The target was a DUF1016 N-terminal domain-containing protein from Gammaproteobacteria.

Target sequence: MSHKKISPKNTNASTYNQPDLLTKDISALIDEARSHVAREYNSTQALLCWLIGKRIDDEILKSNRAEYGETIVVSLATHLSLTYGKGYSRPNLFRMIKFAKLFPTREIVSTLSRQLSWSHFVLICGIENELQRDFYAEMCRVQHWSVRTLKKTT

Starting nanobody binder, numbered sequentially along the chain: QVQLVESGGGLVQPGGSLRLSCAASGSISEFLLAGWYRQAPGEQRESVASMLFFGITSYADSVKGRFTISRDNAKNTVALQMNSLKPEDTAVYYCHAFLEVRGYVGRYWGQGTQVTVSS

Predicted structure:
């Protein structure tokens, strides 16, 4: 496993008004997660997707502009897909944003992601009822449901 | 107004040890991802050690077996234990982290702490 060199951003507080900063932050998240051994990637994938969605959602909320969200996601997907591949398409970034919105508590996501993959969360986030989402997430965690089992039951 | 503050740098003889610590000011949130980078004069900043999800750690080949990154959630700090130091470890060491601050995720750098290993 190799570590990458990056240029430092010499600030003591985050600035969210610059599209280049968002791309750098998301790229740094991906790079940090991928610096680990490849076979451990799946164990961290759900948390990575959550953090990406959270970072994008925070950017959109900070701008307070509805049209900004579509524009920024399209731009980000273009850059990330070229660099990192199909996992960062426009639909997947919107799924990551939805994930962060529906599961806003990092501690809960961290706990669930020890058992649940990104694919589990994609299915769960498609369930409109909050109590049902919580029920299925907990069933997957406790009963160790596969994505296939979750899909058949929902 | 959140700042990452490094401490523990200094001058040490080859073979010696130092422990760096990084704290987030204000006690606002826990570290999401954290790591240590270093930069020697005239060089690009390079990753040294990372603490990822679930406590998974990653190290540059040049420091494996000598450096250990750890987290103290009670103190909301991240530390780098540096053993068997060599002159080539001489650099400014920077804390780097993603923090959640008032519900927002951001990326932060510390100001750096000098580590000098004299031969």
């Amino acid at each position: 496993m190799s570590h990458k060199k990056i240029s430092p951003k010499n600030t003591n507080a985050s600035t969210y008004n610059q599209p280049d900063l968002l791309t750098k932050d998301i790229s740094a998240l991906i790079d940090e997660a991928r610096s680990h051994v490849a076979r451990e990637y799946n164990s961290t994938q759900a948390l990575l997707c959550w953090l990406i969605g959270k970072r994008i959602d925070d950017e959109i909320l900070k701008s307070n502009r509805a049209e900004y969200g579509e524009t920024i996601v399209v731009s980000l997907a273009t850059h990330l897909s070229l660099t990192y591949g199909k996992g960062y398409s426009r639909p997947n970034l919107f799924r990551m944003i939805k994930f962060a919105k529906l599961f806003p508590t990092r501690e809960i996501v961290s706990t669930l992601s020890r058992q649940l993959s990104w694919s589990h969360f994609v299915l769960i986030c498609g369930i409109e009822n909050e109590l049902q989402r919580d029920f299925y997430a907990e069933m997957c965690r406790v009963q160790h449901w596969s994505v296939r089992t979750l899909k058949k039951t929902t | 107004q959140v700042q990452l503050v490094e401490s523990g740098g200094g001058l040490v003889q080859p073979g010696g040890s130092l422990r760096l610590s990084c704290a987030a000011s204000g006690s606002i949130s826990e570290f999401l991802l954290a790591g240590w980078y270093r930069q020697a004069p005239g060089e690009q900043r390079e990753s040294v050690a990372s603490m990822l999800f679930f406590g998974i750690t990653s190290y540059a080949d040049s420091v494996k077996g000598r450096f250990t990154i750890s987290r103290d959630n009670a103190k909301n700090t991240v530390a780098l234990q540096m053993n068997s130091l060599k002159p080539e470890d001489t650099a400014v060491y920077y804390c780097h982290a993603f923090l959640e601050v008032r519900g927002y995720v951001g990326r932060y750098w510390g100001q750096g702490t000098q580590v000098t290993v004299s031969s």

All structures and binding outcomes described here were predicted by computation, and none was measured in an experiment.

The first mutant carried p.Thr57Leu in CDR2 and was a poorer predicted binder than its parent, the starting nanobody. Thr57 had made no consistent contact with the target, and the mutant could not be placed with confidence, so the contacts did not explain the decline.

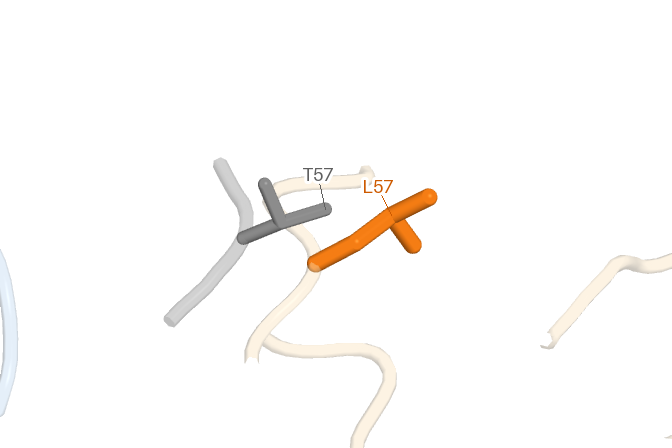
Close-up of p.Thr57Leu, with the old side chain gray and the new one orange; target residues, blue in other close-ups, were too distant to be drawn. Here and below, any dashes link polar atoms that lie close in one sampled model; some don't hold up in repeat predictions, and the text doesn't count them.

Combining p.Leu32Glu and p.Leu33Glu in CDR1 gave a poorer predicted binder. In the parent, Leu32 rested against target Arg106, while Leu33 grazed target Leu29, Glu32 and Leu51. The mutant had no reliable bound structure. Placing carboxylates near leucines and an acidic residue may have been costly, but the effects of the two mutations could not be separated.

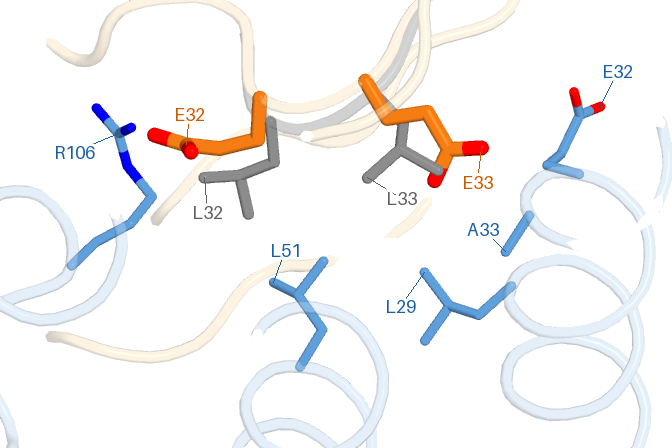
The p.Leu32Glu and p.Leu33Glu mutant overlaid on the parent's pose, with target Leu29, Glu32, Leu51 and Arg106.

With p.Phe98Leu and p.Arg107Gln in CDR3, the nanobody became a poorer predicted binder. Phe98 had covered target Asp25, Ala28 and Leu29, and Arg107 had lain along the same helix, forming a salt bridge with Asp25. The mutant's placement was uncertain. A smaller hydrophobic surface, the loss of the positive charge, or both could have loosened this patch.

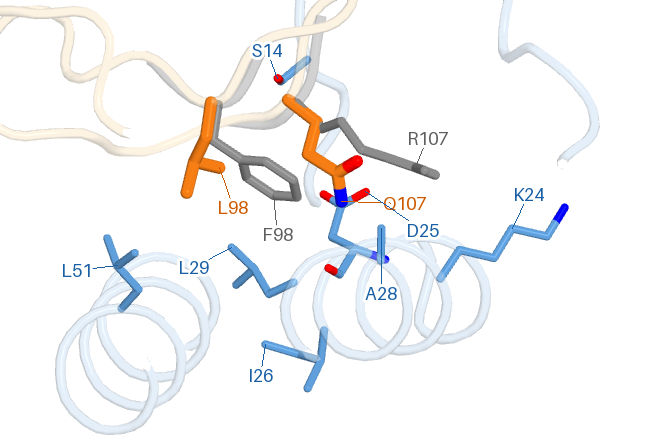
The p.Phe98Leu and p.Arg107Gln mutant overlaid on the parent's pose, with target Lys24, Asp25, Ala28 and Leu29.

The CDR2 mutation p.Ser50Arg produced a poorer predicted binder. Ser50 had made only glancing contact with target His3 and Glu32. Arginine could in principle pair with that glutamate, but no dependable complex emerged, and the long side chain may not have fitted the space a serine had occupied.

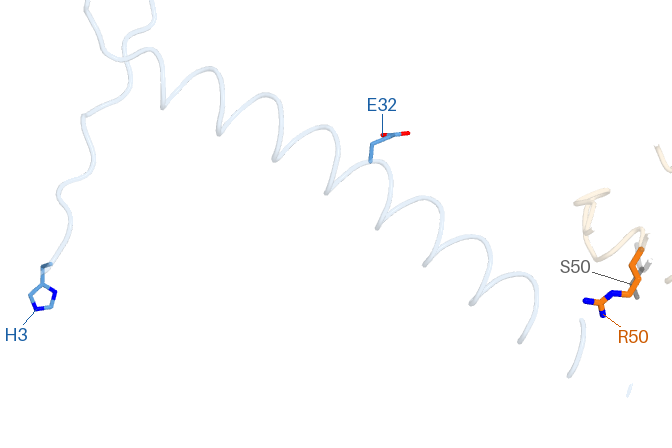
The p.Ser50Arg site with target His3 and Glu32.

The p.Gly106Ser mutant, altered in CDR3, was neither a better nor a poorer predicted binder. Neither glycine nor serine held a stable contact with the target, suggesting that a small side chain was tolerated here without adding anything. The mutation was not retained.

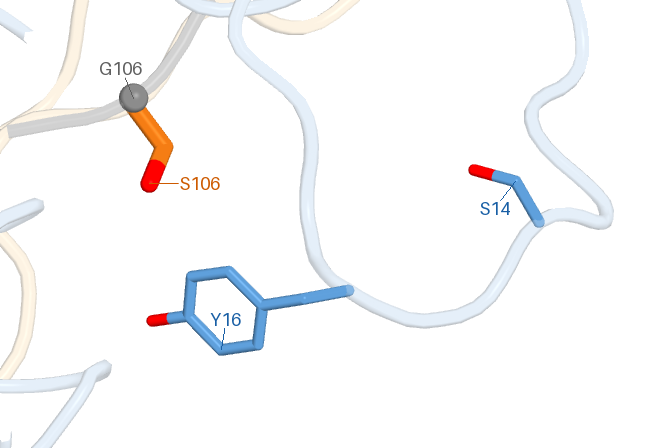
The p.Gly106Ser site with target Ser14 and Tyr16.

Pairing p.Phe98Ser with p.Tyr104Arg in CDR3 yielded a poorer predicted binder. The parent's Phe98 ring had lain over target Asp25, Ala28 and Leu29, and its Tyr104 ring against target Asp58. The mutant could not be positioned reliably. Both mutants that shrank Phe98 had now declined, which suggested a use for the ring, although each also carried a second mutation.

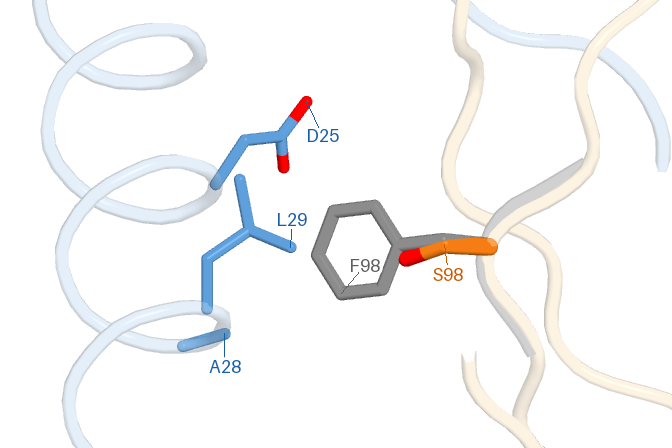
The p.Phe98Ser site overlaid on the parent's pose, with target Asp25, Ala28 and Leu29.

On its own, p.Phe53Leu in CDR2 made the nanobody a poorer predicted binder. Phe53 had nestled among target Thr44, Leu47, Leu48 and Leu51, a largely hydrophobic helical surface. Leucine's contacts could not be established. Since it is also hydrophobic, the likely loss was the size and flat face of the aromatic ring.

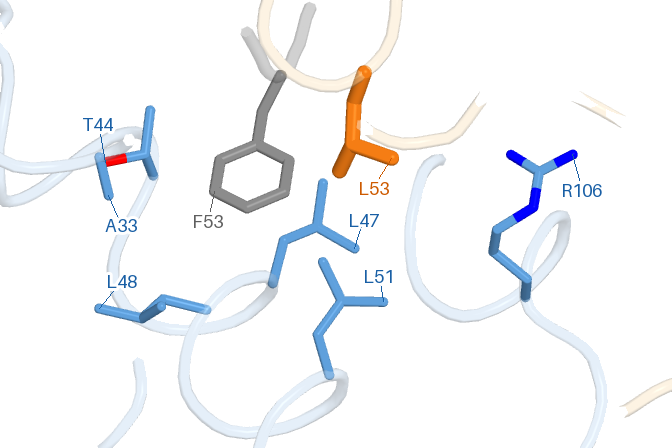
The p.Phe53Leu mutant overlaid on the parent's pose, with target Thr44, Leu47, Leu48 and Leu51.

A mutant joining p.Phe53Leu to p.Ser58Asp, also in CDR2, was again a poorer predicted binder than the parent. Besides removing the ring, it replaced a serine that had hydrogen-bonded to target His3. No trustworthy bound structure was obtained, and aspartate's own effect remained unknown beyond its failure to rescue the leucine mutant.

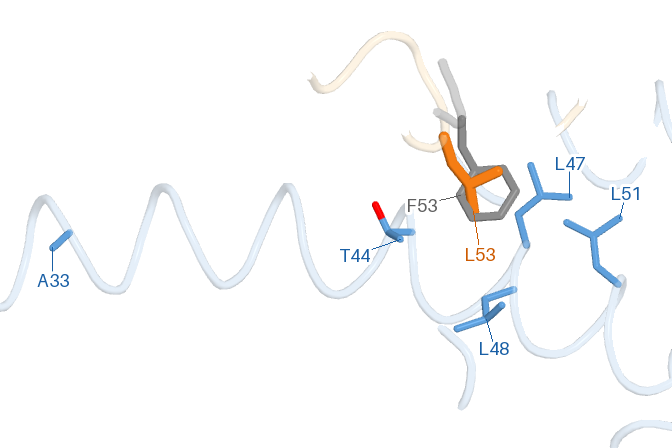
The p.Phe53Leu site with target Ala33, Thr44, Leu47, Leu48 and Leu51.

Introducing p.Glu100Gly into CDR3 led to a poorer predicted binder. Glu100 had only brushed target Arg106, and the mutant's position was unresolved, so direct contacts explained little. Glycine may have made the loop too flexible or removed a longer-range attraction to the arginine.

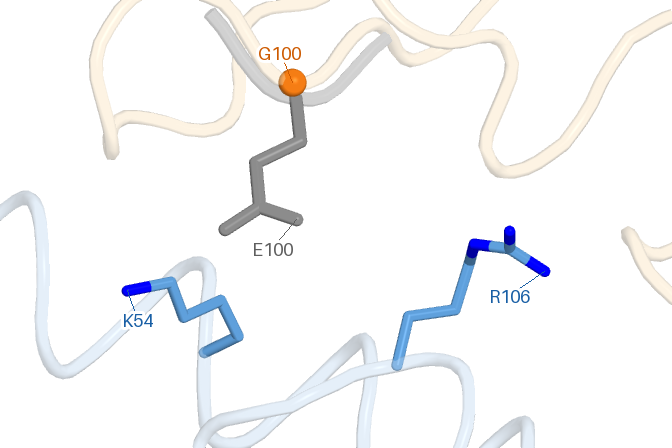
The p.Glu100Gly site with target Lys54 and Arg106.

The p.Leu52Val mutant in CDR2 was a poorer predicted binder. Leu52 had leaned on target Glu32 and Ala33. Valine is shorter and branches nearer the backbone, so it may have failed to reach the target, though the model was too uncertain to show this.

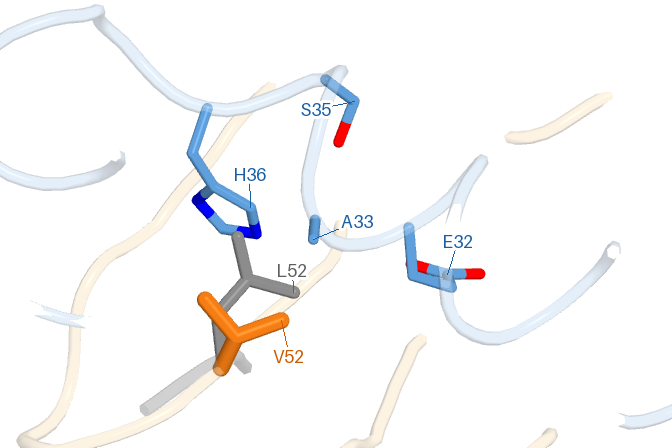
The p.Leu52Val site with target Glu32, Ala33, Ser35 and His36.

With p.Gly55Glu in CDR2, the nanobody was a much better predicted binder. Gly55 had no lasting target contact, whereas glutamate formed a salt bridge with target Arg114 and a hydrogen bond with target Ser110. A carboxylate suits this pairing of a positive charge and a hydroxyl, and it probably anchored the loop.

Other contacts shifted too. Binder Leu52 moved from target Glu32 to Leu47, binder Leu33 settled against target Glu32, and binder Glu30 added packing against target Arg106. Binder Tyr37 lost its hydrogen bond to target Glu32, and binder Phe53 left target Thr44. Some of the gain may have come from this reseating. The mutant became the parent.

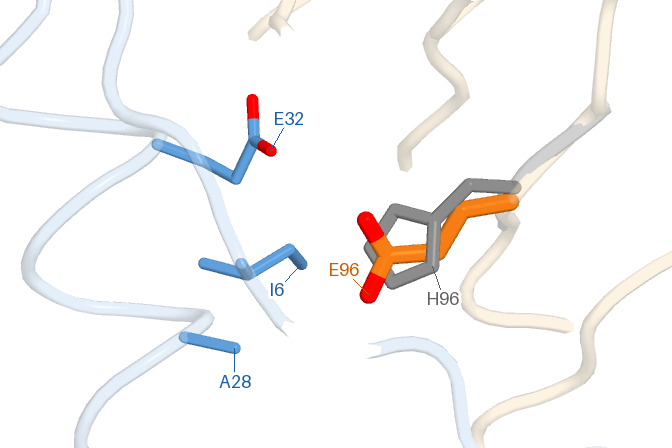
The p.His96Glu site overlaid on the earlier parent's pose, with target Ile6, Ala28 and Glu32.



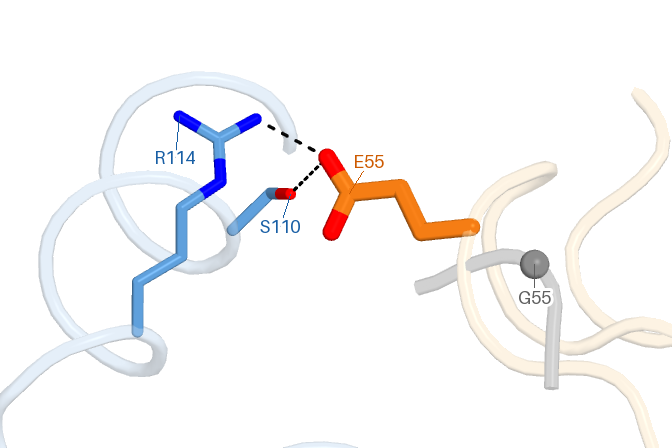
The p.Gly55Glu site with target Ser110 and Arg114.

Immediately before p.Gly55Glu, the starting nanobody had received p.His96Glu and p.Tyr104Met in CDR3, giving a comparable predicted binder that was not retained. His96 had been only marginally in touch with target Glu32, and Tyr104 had rested on target Asp58. Methionine might have preserved some packing, but that mutant could not be placed confidently, and offsetting effects remained possible.

Adding p.Phe54Tyr and p.Thr57Leu to CDR2 of the Glu55 parent gave a better predicted binder. Phe54 had no persistent contact in this parent, while tyrosine lay against target Arg106, whose flat, charged end is a good partner for an aromatic ring. Thr57 had skimmed target His36, and leucine made no stable contact. The contacts pointed toward tyrosine, and p.Thr57Leu alone had been unfavorable in the starting nanobody, but p.Phe54Tyr was never tested separately. Both mutations were carried forward in the new parent.

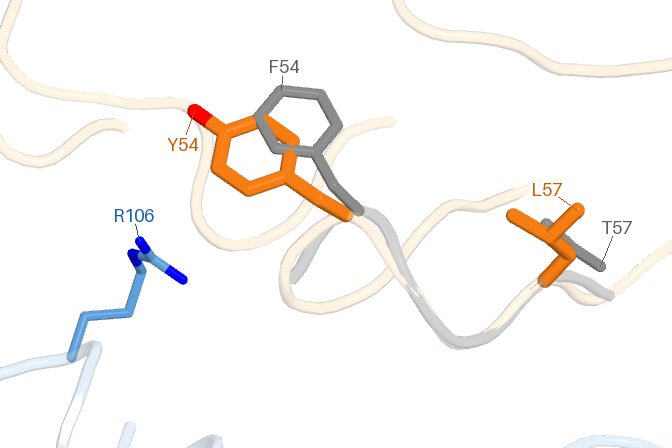
The p.Phe54Tyr and p.Thr57Leu sites with target Arg106.

The combination of p.Ser50Asp in CDR2 and p.Tyr104Lys in CDR3 was a much poorer predicted binder. In this parent, Ser50 hydrogen-bonded to target Glu32. Aspartate instead put a negative charge beside that glutamate, although it formed hydrogen bonds with target Ser35 and His36. Lys104 kept the tyrosine's contact with target Asp58 but lost the one with target Lys62. Binder Ile56 and Ser58 also gained contacts around target His36. Charge repulsion, reduced CDR3 packing, or both apparently outweighed these additions.

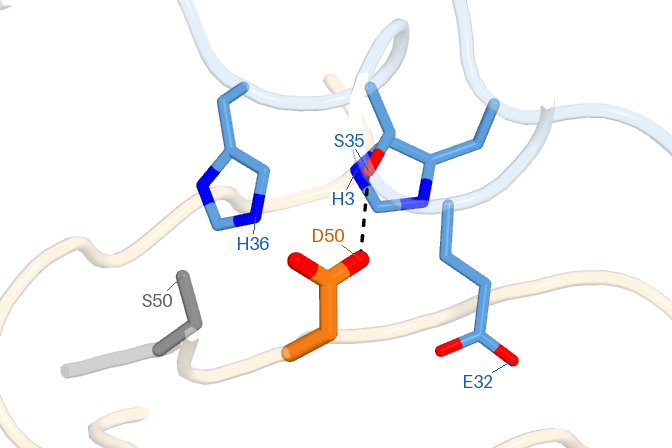
The p.Ser50Asp site with target His3, Glu32, Ser35 and His36.

In CDR3, p.Val105Tyr resulted in a far poorer predicted binder. Val105 had sat against target Lys54 while its backbone hydrogen-bonded to target Asp58. The mutant lacked a convincing bound arrangement. The much larger ring may have pushed the loop away from the helix and disrupted that backbone bond.

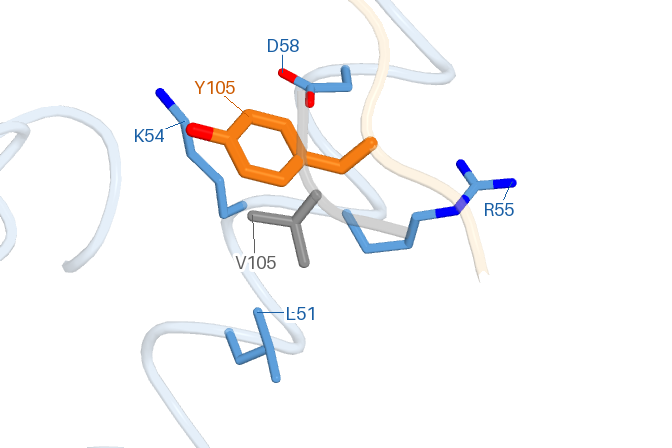
The p.Val105Tyr site with target Leu51, Lys54, Arg55 and Asp58.

The CDR1 mutant p.Leu33Val was a much poorer predicted binder. Both leucine and valine touched target Glu32, so the local contact did not explain the drop. Elsewhere, binder Leu52 lost its packing against target Leu48, while binder Ser50 and Ile56 gained hydrogen bonds to target His36. The shorter side chain may have shifted the neighboring CDR2 loop away from the hydrophobic surface.

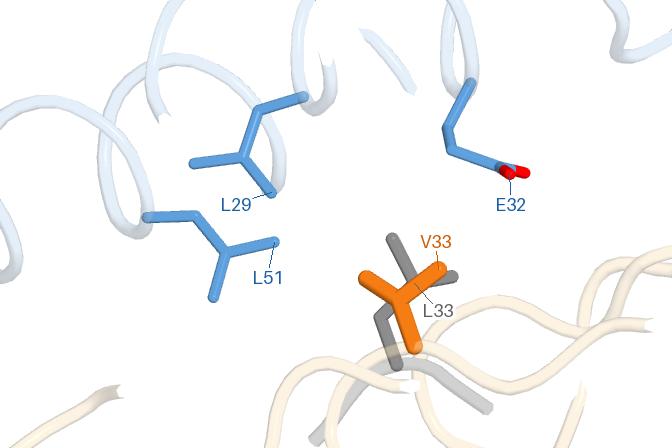
The p.Leu33Val site with target Leu29, Glu32 and Leu51.

After p.Ser58Asn in CDR2, the nanobody was about as good a predicted binder as the parent. Ser58 had been at the edge of contact with target Ser35, whereas asparagine hydrogen-bonded to it and rested against target His36. The new interactions may merely have repaid the cost of displacing water from polar groups. The parent was kept.

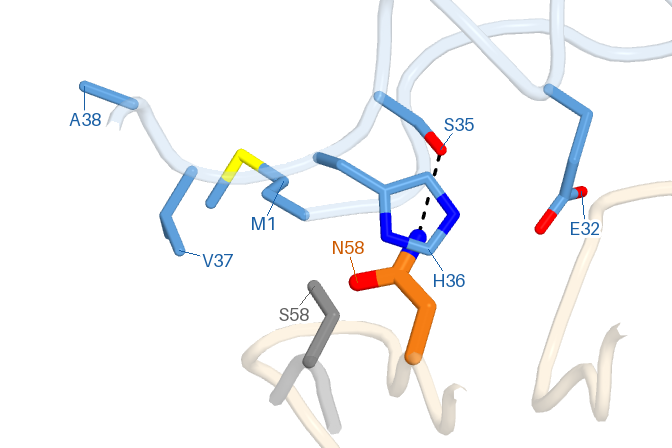
The p.Ser58Asn site with target Glu32, Ser35 and His36.

Together, p.Tyr54Ile and p.Ile56Leu in CDR2 made a far poorer predicted binder. Ile54 lost the tyrosine's contact with target Arg106, while Leu56 met target Ser43 and Thr44 as isoleucine had. New packing of binder Phe53 against target Ser110 and binder Glu55 against target Arg114 did not compensate. Loss of the ring was the more visible explanation, but the altered shape at position 56 could also have mattered.

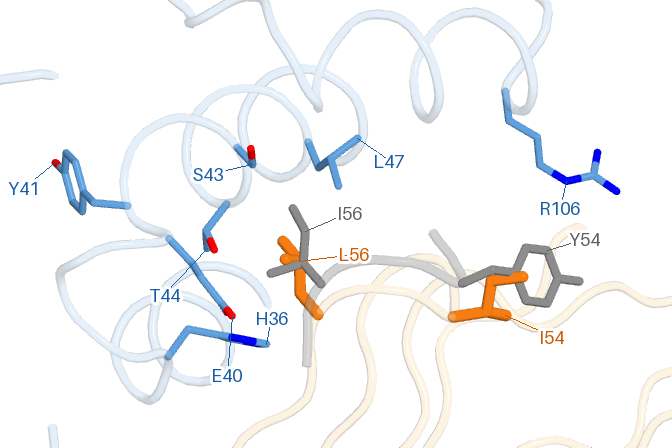
The p.Tyr54Ile and p.Ile56Leu sites with target Ser43, Thr44, Leu47 and Arg106.

The best design overall carried p.Phe54Tyr, p.Gly55Glu and p.Thr57Leu. It was a much better predicted binder than the starting nanobody, and its interface was modelled with moderate confidence.

Final sequence: QVQLVESGGGLVQPGGSLRLSCAASGSISEFLLAGWYRQAPGEQRESVASMLFYEILSYADSVKGRFTISRDNAKNTVALQMNSLKPEDTAVYYCHAFLEVRGYVGRYWGQGTQVTVSS

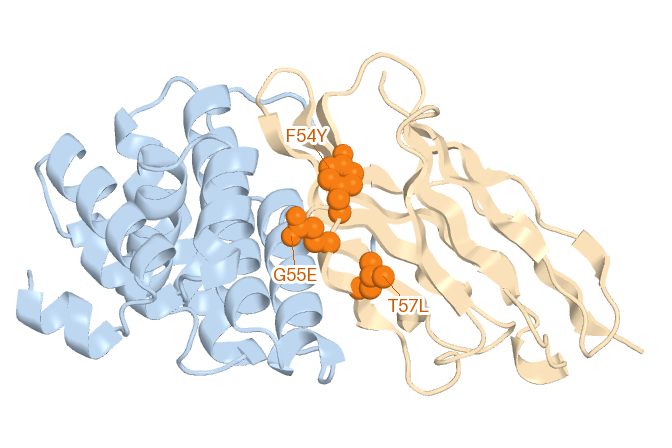
The whole final complex, with the target pale blue, the binder pale orange and the side chains that differ from the start as orange spheres.

The predictions favored a binder whose CDR2 covered the target's hydrophobic helix and engaged the nearby arginines. Binder Leu52 and Phe53 lay over target Leu47, Leu48, Trp50 and Leu51, with binder Ile56 against target Ser43 and Thr44. Glutamate at binder position 55, paired with target Arg114, was the clearest single gain. Target Arg106 was met by the binder's acidic Glu30, hydrophobic Leu32 and aromatic Phe53 and Tyr54, although the evidence for tyrosine came only from double mutants.

In CDR3, the favored design kept aromatic Phe98 and basic Arg107 at target Asp25, Tyr104 against target Asp58 and Lys62, and a compact Val105, with backbone hydrogen bonds from Gly103 and Val105 to target Lys54 and Asp58. Beside target Glu32, it kept binder Leu33 and the small, neutral Ser50.

The predictions argued against shrinking binder Leu33, Leu52 or Phe53, replacing Glu100 with glycine, or placing a bulky ring at position 105. Charged residues at position 50 and smaller ones at position 98 also looked unfavorable, though of these only arginine at 50 was tested alone. Extra hydrogen bonds around target Ser35 and His36 never came with a predicted improvement, so the predictions favored preserving the hydrophobic packing and complementary charges over adding contacts there.